Binder edits against adenosylmethionine decarboxylase

Target, adenosylmethionine decarboxylase: MNGLHLTADLYDCAADALLVDVALLTRLCHDRVAACGLQAVADCWHRFPDGPIGPGGMTGVVLLAESHLAIHTWPERGGVTLDVYVCNFGGDNSARAEALLQSLLQAFAPARQQIQRLQRGLEESA

Starting minibinder: SRESMRKFRALPFPTQGLVIMVKAHAMRERDPKLAREGYQLIDRVLNGKATDEDLEAMIVRLHQ

The predicted pose of the binder on its target:
């Protein structure tokens, strides 16, 4: 089964509200998923308690018909991680996943980013 | 594996989401012992031997 895993580690994101506001981030994710031709089927979110230094971050997942989107935020340093997992059952899901990633990168507006593209089975240690 | 994917897809959507959260954090975890604990917990959940509450507790530990 062919699969693609896109990872993005984002640093010093300018979009402060997206890192702390679950409702705002949820709405953004659903809008950008739909704009890329993907269909969200469910989501779940956890907002972490505020710490001594400031607002807590969050972890969320949007389940897609043939893929997943995962987001984690660390507001104290403007940090975000994104993960897009797709299975390619003879379709254009890789292109849609790339478009989704780029759309989210634009929204978070990071000062620096590291992106990796991992194919199924080739990243295994054993 | 195909069997692990089948078990994952049989989970309720909220549990599927928690599993993905743990996996995404564990992949980036710098402490290899904690990362392994995350993956082992996922395996237990897939086999009906751990709960959503266990996943939530692990997410807190991994998110630090």
């Amino acid at each position: 089964m062919n699969g693609l895993h896109l990872t993005a580690d984002l640093y010093d994101c300018a979009a402060d509200a997206l890192l702390v506001d679950v409702a705002l981030l949820t709405r953004l994710c659903h809008d950008r998923v739909a704009a890329c031709g993907l269909q969200a089927v469910a989501d779940c979110w956890h907002r972490f308690p505020d710490g001594p230094i400031g607002p807590g971050g969050m972890t969320g997942v949007v389940l897609l018909a043939e893929s997943h989107l995962a987001i984690h935020t660390w507001p104290e340093r403007g940090g975000v991680t994104l993960d897009v997992y797709v299975c390619n059952f003879g379709g254009d899901n890789s292109a849609r996943a790339e478009a989704l990633l780029q759309s989210l990168l634009q929204a978070f507006a990071p000062a620096r980013q590291q992106i990796q593209r991992l194919q199924r089975g080739l990243e295994e240690s054993a | 594996s195909r069997e692990s994917m089948r078990k994952f897809r049989a989970l309720p959507f909220p549990t599927q989401g928690l599993v993905i959260m743990v996996k995404a954090h564990a992949m980036r975890e710098r402490d290899p012992k904690l990362a392994r604990e995350g993956y082992q917990l996922i395996d237990r959940v897939l086999n009906g031997k751990a709960t959503d509450e266990d996943l939530e507790a692990m997410i807190v530990r991994l998110h630090q």

Every structure and outcome here is a prediction model's view of the interface, not a laboratory measurement.

Problem. With the starting design as the parent, estimate whether the binder edit Ile59Ser improves, impairs or maintains binding.

Solution. It likely impairs binding severely. Ile59, on the binder's fourth helix, rests against target Phe48, while the serine candidate has no reliable placement on the target. A small polar side chain is probably a poor partner for that aromatic ring.

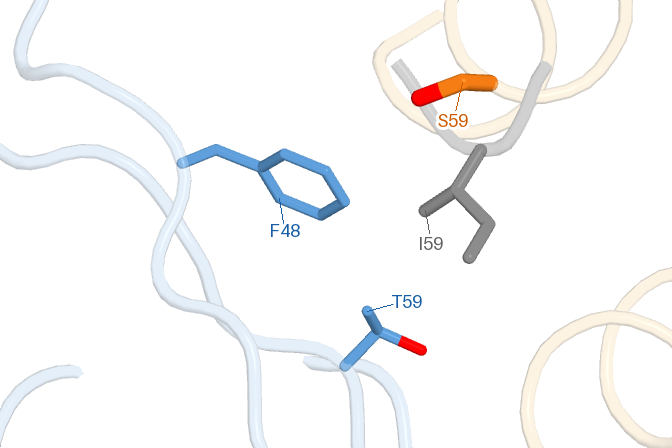
Ile59Ser near target Phe48 and Thr59, with the old side chain in gray, the new one in orange and target residues in blue. The close-ups each come from a single predicted structure, whose polar contacts are dashed; the text follows the consensus of the predictions, so the two can differ.

Problem. Is the Met21Trp candidate predicted to bind worse than the parent?

Solution. Yes, far worse. Met21, on the binder's second helix, lies across target Cys44, Trp45, Thr59, Gly60 and Val61. With tryptophan, the model cannot settle on a complex. The rigid double ring may be too bulky for a surface that flexible methionine can follow.

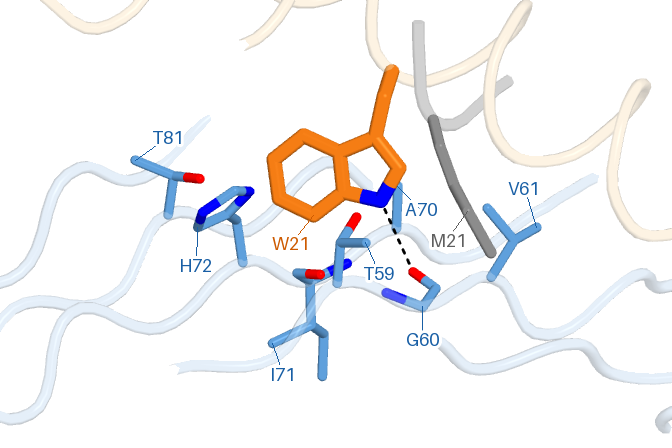
Met21Trp with target Thr59, Gly60, Val61 and His72.

Problem. How would Lys23Asp change the binder's engagement with the target?

Solution. It greatly weakens predicted engagement. Lys23, on the second helix, only grazes target Tyr85, yet the aspartate candidate finds no convincing fit. The edit shortens the side chain and reverses its charge, but so slight a contact does not explain the size of the loss in this parent.

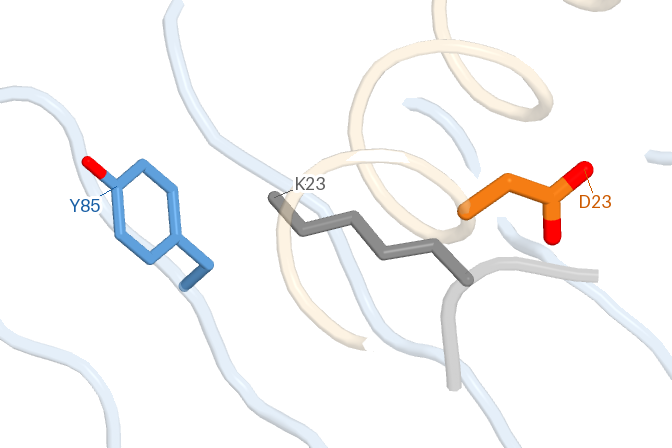
Lys23Asp beside target Tyr85.

Problem. Is it correct to expect the Arg28Asn candidate to outperform the parent?

Solution. No, it is predicted to underperform. From the second helix, Arg28 forms salt bridges with target Asp9 and Asp83, leans on Thr81 and hydrogen bonds to the backbone of Leu82. The candidate's placement is uncertain, probably because short, neutral asparagine supplies neither the reach nor the charge for this acidic site.

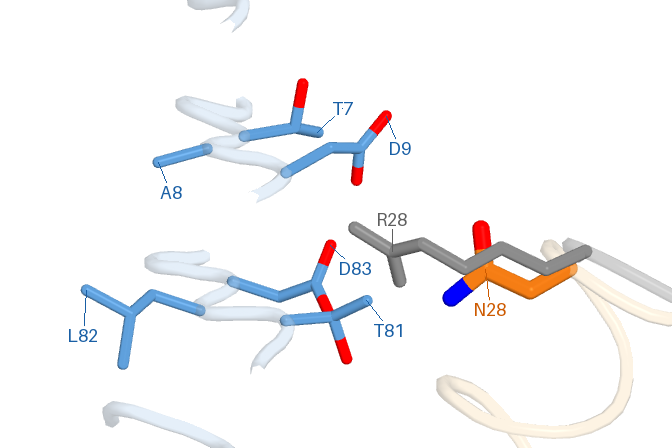
Arg28Asn with target Asp9, Thr81, Leu82 and Asp83.

Problem. Estimate whether Gly17Leu improves, impairs or maintains binding.

Solution. It likely impairs binding by a wide margin. Gly17, on the second helix, just brushes target Cys44 and Val61, and leucine leaves no dependable model of the complex. Having no side chain, glycine may let the helix approach the target's strands more closely than leucine permits.

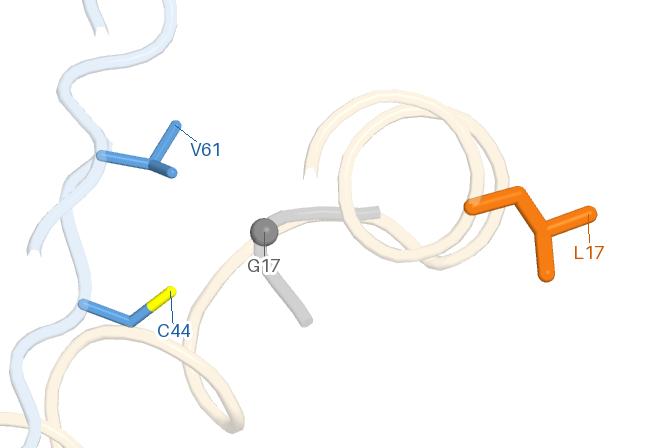
Gly17Leu, laid onto the parent's pose, beside target Cys44 and Val61.

Problem. Is the Met21Val candidate expected to bind worse than the parent?

Solution. No, it is about equivalent. Valine keeps the contacts with target Thr59 and Gly60 but gives up Cys44, Trp45 and Val61. Binder Leu18 now meets target Cys44, which may compensate. This position seems to accept a smaller hydrophobic residue much more readily than a bulky one. The parent keeps Met21.

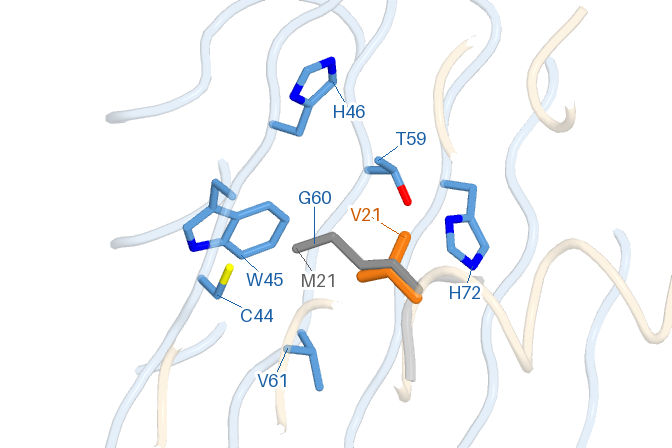
Met21Val with target Cys44, Trp45, Thr59, Gly60 and Val61.

Problem. How would Arg28Glu change engagement with the target?

Solution. It sharply weakens modelled engagement. Glutamate puts a negative charge where arginine pairs with target Asp9 and Asp83, and no clear binding arrangement emerges. Repulsion between the acidic groups would explain why this edit costs more than neutral asparagine does.

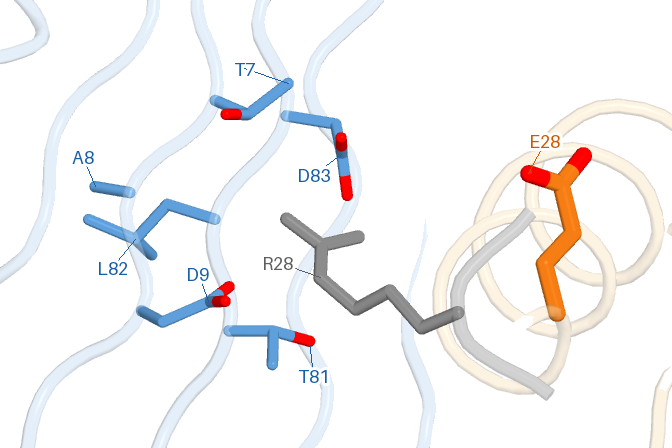
Arg28Glu, laid onto the parent's pose, near target Asp9 and Asp83.

Problem. Is it correct to say that the Arg9Asp candidate outperforms the parent in predicted binding?

Solution. No, it underperforms. Arg9, on the binder's first helix, has no lasting contact with the target, yet the candidate cannot be placed reliably. The contacts do not explain this result, although reversing a charge could disturb the binder's own fold.

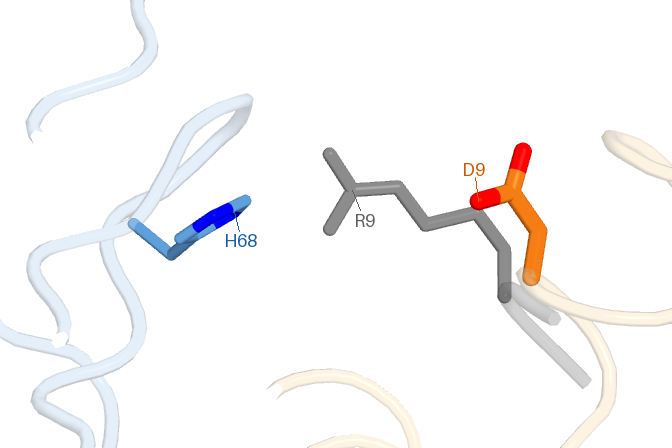
Arg9Asp shown with target His68.

Problem. Estimate whether Leu18Asn improves, impairs or maintains binding.

Solution. It likely impairs binding greatly. Leu18, on the second helix, makes only glancing contact with target Cys44, but with asparagine the whole pose is in doubt. Leucine may matter mainly for supporting the binder's structure, since asparagine is both more polar and less suited to a helix.

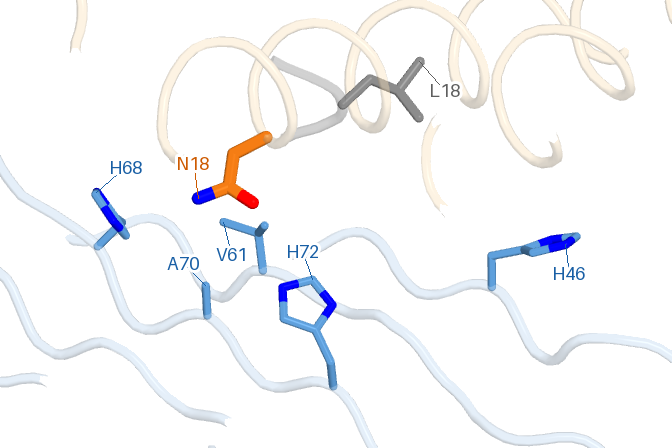
Leu18Asn with target His46, Val61, His68 and His72.

Problem. Is the Ile20Val candidate predicted to bind worse than the parent?

Solution. No, the two are roughly level. From the second helix, both side chains nestle against target Val61 and His68. Valine is one carbon smaller but still branched and hydrophobic, which appears to be enough here. The parent retains Ile20.

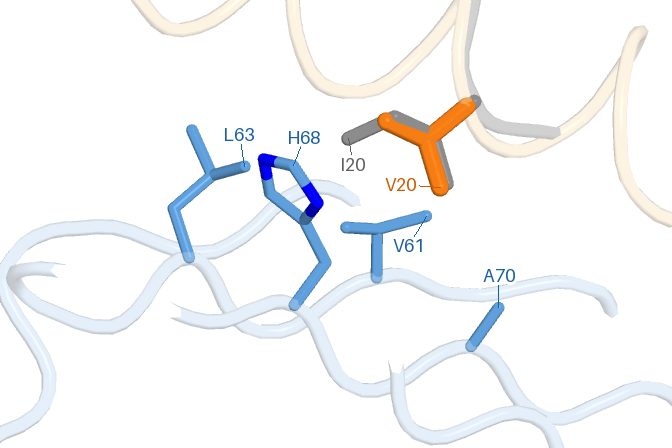
Ile20Val with target Val61, Leu63, His68 and Ala70.

Problem. How would Ala24Ser change the binder's engagement with the target?

Solution. It strengthens predicted engagement. Ala24, on the second helix, sits against target His72. Serine preserves that contact and adds a hydrogen bond to the same histidine. Its hydroxyl probably helps by offering a polar partner with little extra bulk. This candidate becomes the parent.

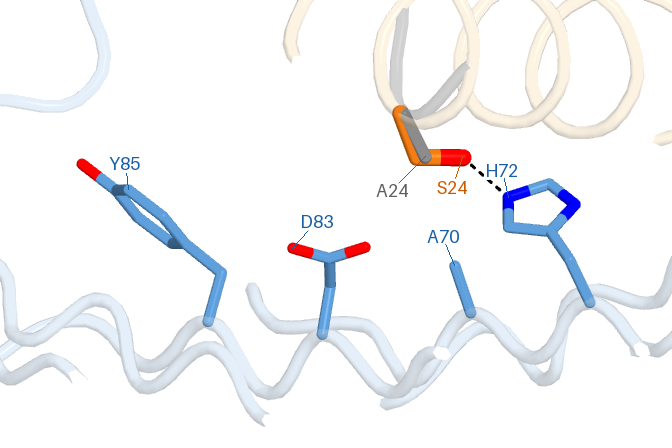
Ala24Ser with target Ala70, His72, Asp83 and Tyr85.

Problem. With Ser24 in place, is it correct to expect the Lys23Asp candidate to outperform the parent?

Solution. Yes, it is predicted to bind better. In this parent Lys23 has no persistent target contact, whereas aspartate forms a salt bridge with target Arg120. Elsewhere, binder Phe8 gains contact with target Leu122, and binder Tyr39 with target Glu124 and Ser125, while binder Val60 loses touch with target Phe48.

The same edit does great harm in the starting design, and the two backgrounds differ only at position 24. Ser24 may seat the helix so that aspartate can reach its partner. Lys23Asp is carried forward with Ala24Ser.

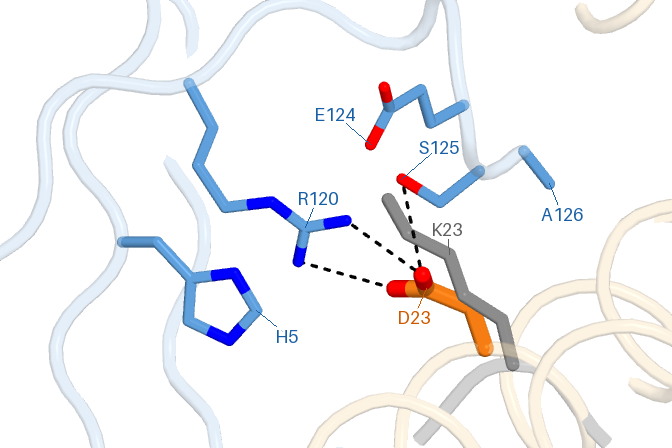
Lys23Asp with target His5, Arg120, Glu124 and Ser125.

Problem. Estimate whether Ile20Tyr improves, impairs or maintains binding.

Solution. It likely impairs binding badly. Ile20 fits against target Val61 and His68, while the tyrosine candidate yields no trustworthy complex. Since valine is tolerated, this space seems to suit a compact hydrophobic group and to lack room for a long aromatic one.

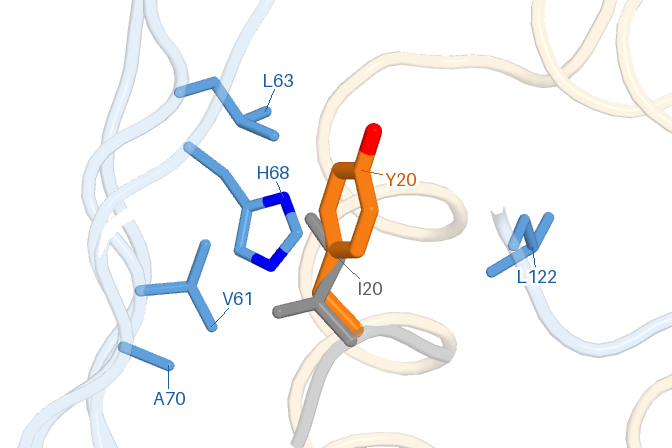
Ile20Tyr near target Val61, Leu63 and His68.

Problem. Is the His25Tyr candidate expected to bind worse than the parent?

Solution. No, it is predicted to be far better. His25, on the second helix, touches target Thr59 and His72 and hydrogen bonds to the latter. Tyrosine gives up that bond, keeps both contacts and extends to target Trp74. The broader aromatic packing apparently outweighs the lost bond, and this candidate is the new parent.

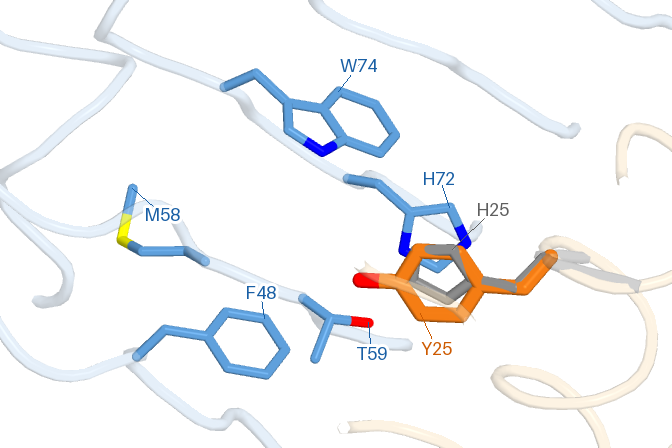
His25Tyr with target Phe48, Thr59, His72 and Trp74.

Problem. How would Arg28Thr change engagement with the target?

Solution. It weakens computed engagement. Threonine only skims target Asp9, losing arginine's salt bridges and its hold on target Thr81 and Leu82. Binder Phe8, Gln16 and Met27 also lose contact with target Leu122, Leu63 and Thr7, respectively. Binder Tyr25 gains a hydrogen bond to target His72, but that seems too little to replace a long, positively charged side chain. Arg28 stays.

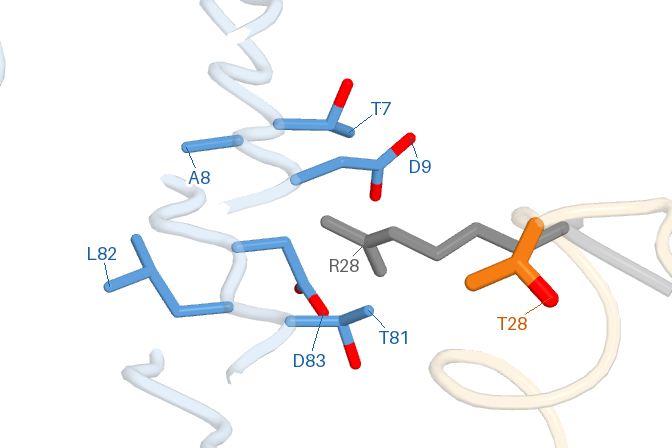
Arg28Thr with target Thr7, Asp9, Thr81 and Asp83.

Problem. Is it correct to say that the Asp43Ile candidate outperforms the parent in predicted binding?

Solution. No, performance is on par. Position 43 lies on the binder's third helix, and neither residue makes sustained contact with the target. That probably explains why trading a charge for a hydrocarbon matters so little. The edit is not kept.

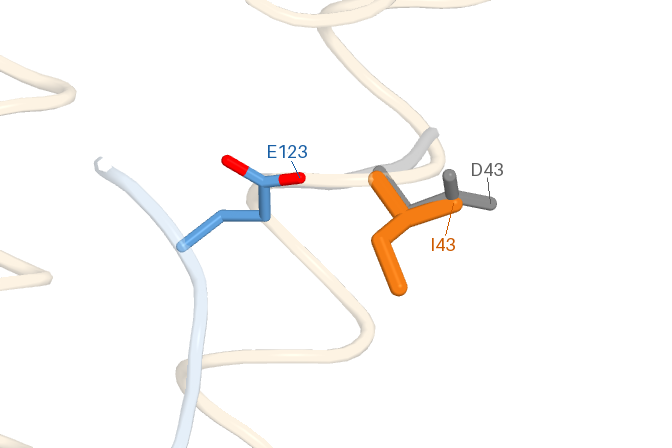
Asp43Ile shown with target Glu123.

Problem. Estimate whether Tyr25Gln improves, impairs or maintains binding.

Solution. It likely impairs binding severely. Tyr25 lies against target Thr59, His72 and Trp74, whereas glutamine holds no consistent contact. Glutamine can form hydrogen bonds but lacks the flat ring shared by histidine and tyrosine, which suggests that ring packing is what counts here. Tyr25 stays.

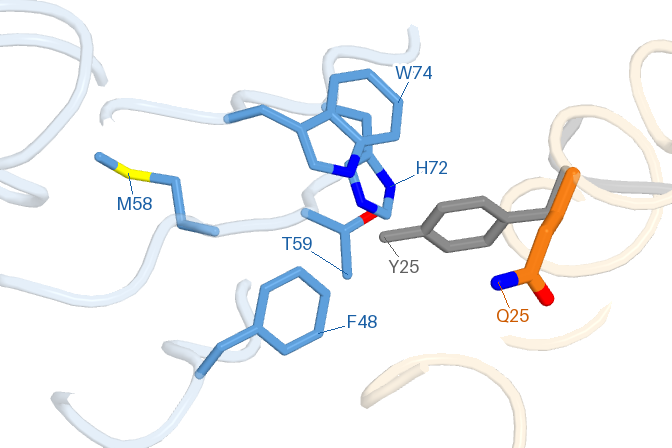
Tyr25Gln with target Thr59, His72 and Trp74.

The best design overall carries Lys23Asp + Ala24Ser + His25Tyr. Its interface is modelled with confidence, and it is predicted to bind far better than the starting design.

Final sequence: SRESMRKFRALPFPTQGLVIMVDSYAMRERDPKLAREGYQLIDRVLNGKATDEDLEAMIVRLHQ

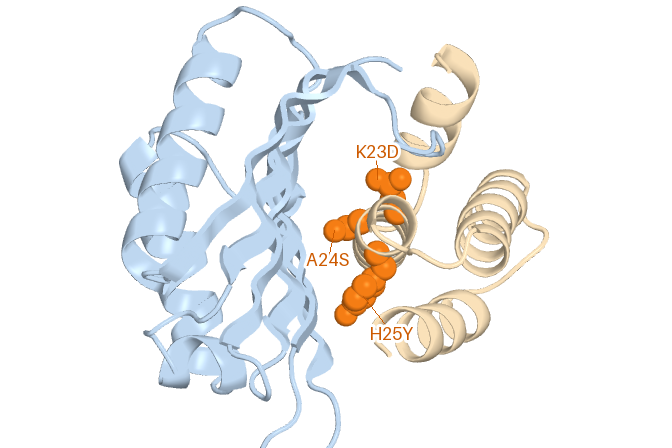
The whole final complex, with the target in pale blue, the binder in pale orange and the side chains of Lys23Asp + Ala24Ser + His25Tyr as orange spheres.

Against this target, the predictions favor a binder whose second helix carries most of the interface. On its hydrophobic stretch, they favor isoleucine or valine at position 20 against target Val61 and His68, and methionine or valine at 21 over target Thr59 and Gly60, with glycine kept at 17 and leucine at 18. On the fourth helix, hydrophobic Ile59 covers target Phe48.

Further along the second helix, they favor a small hydroxyl side chain at 24, which in the final model hydrogen bonds to target His72 and Asp83, and a tyrosine ring at 25 that reaches target Trp74. Position 28 calls for arginine's length and charge to bridge target Asp9 and Asp83. Aspartate at 23 pairs with target Arg120, but is favored only alongside Ser24.

The predictions argue against added bulk at binder positions 17, 20 and 21, small polar residues at 18 and 59, loss of the ring at 25, a short or acidic side chain at 28, and aspartate in place of Arg9.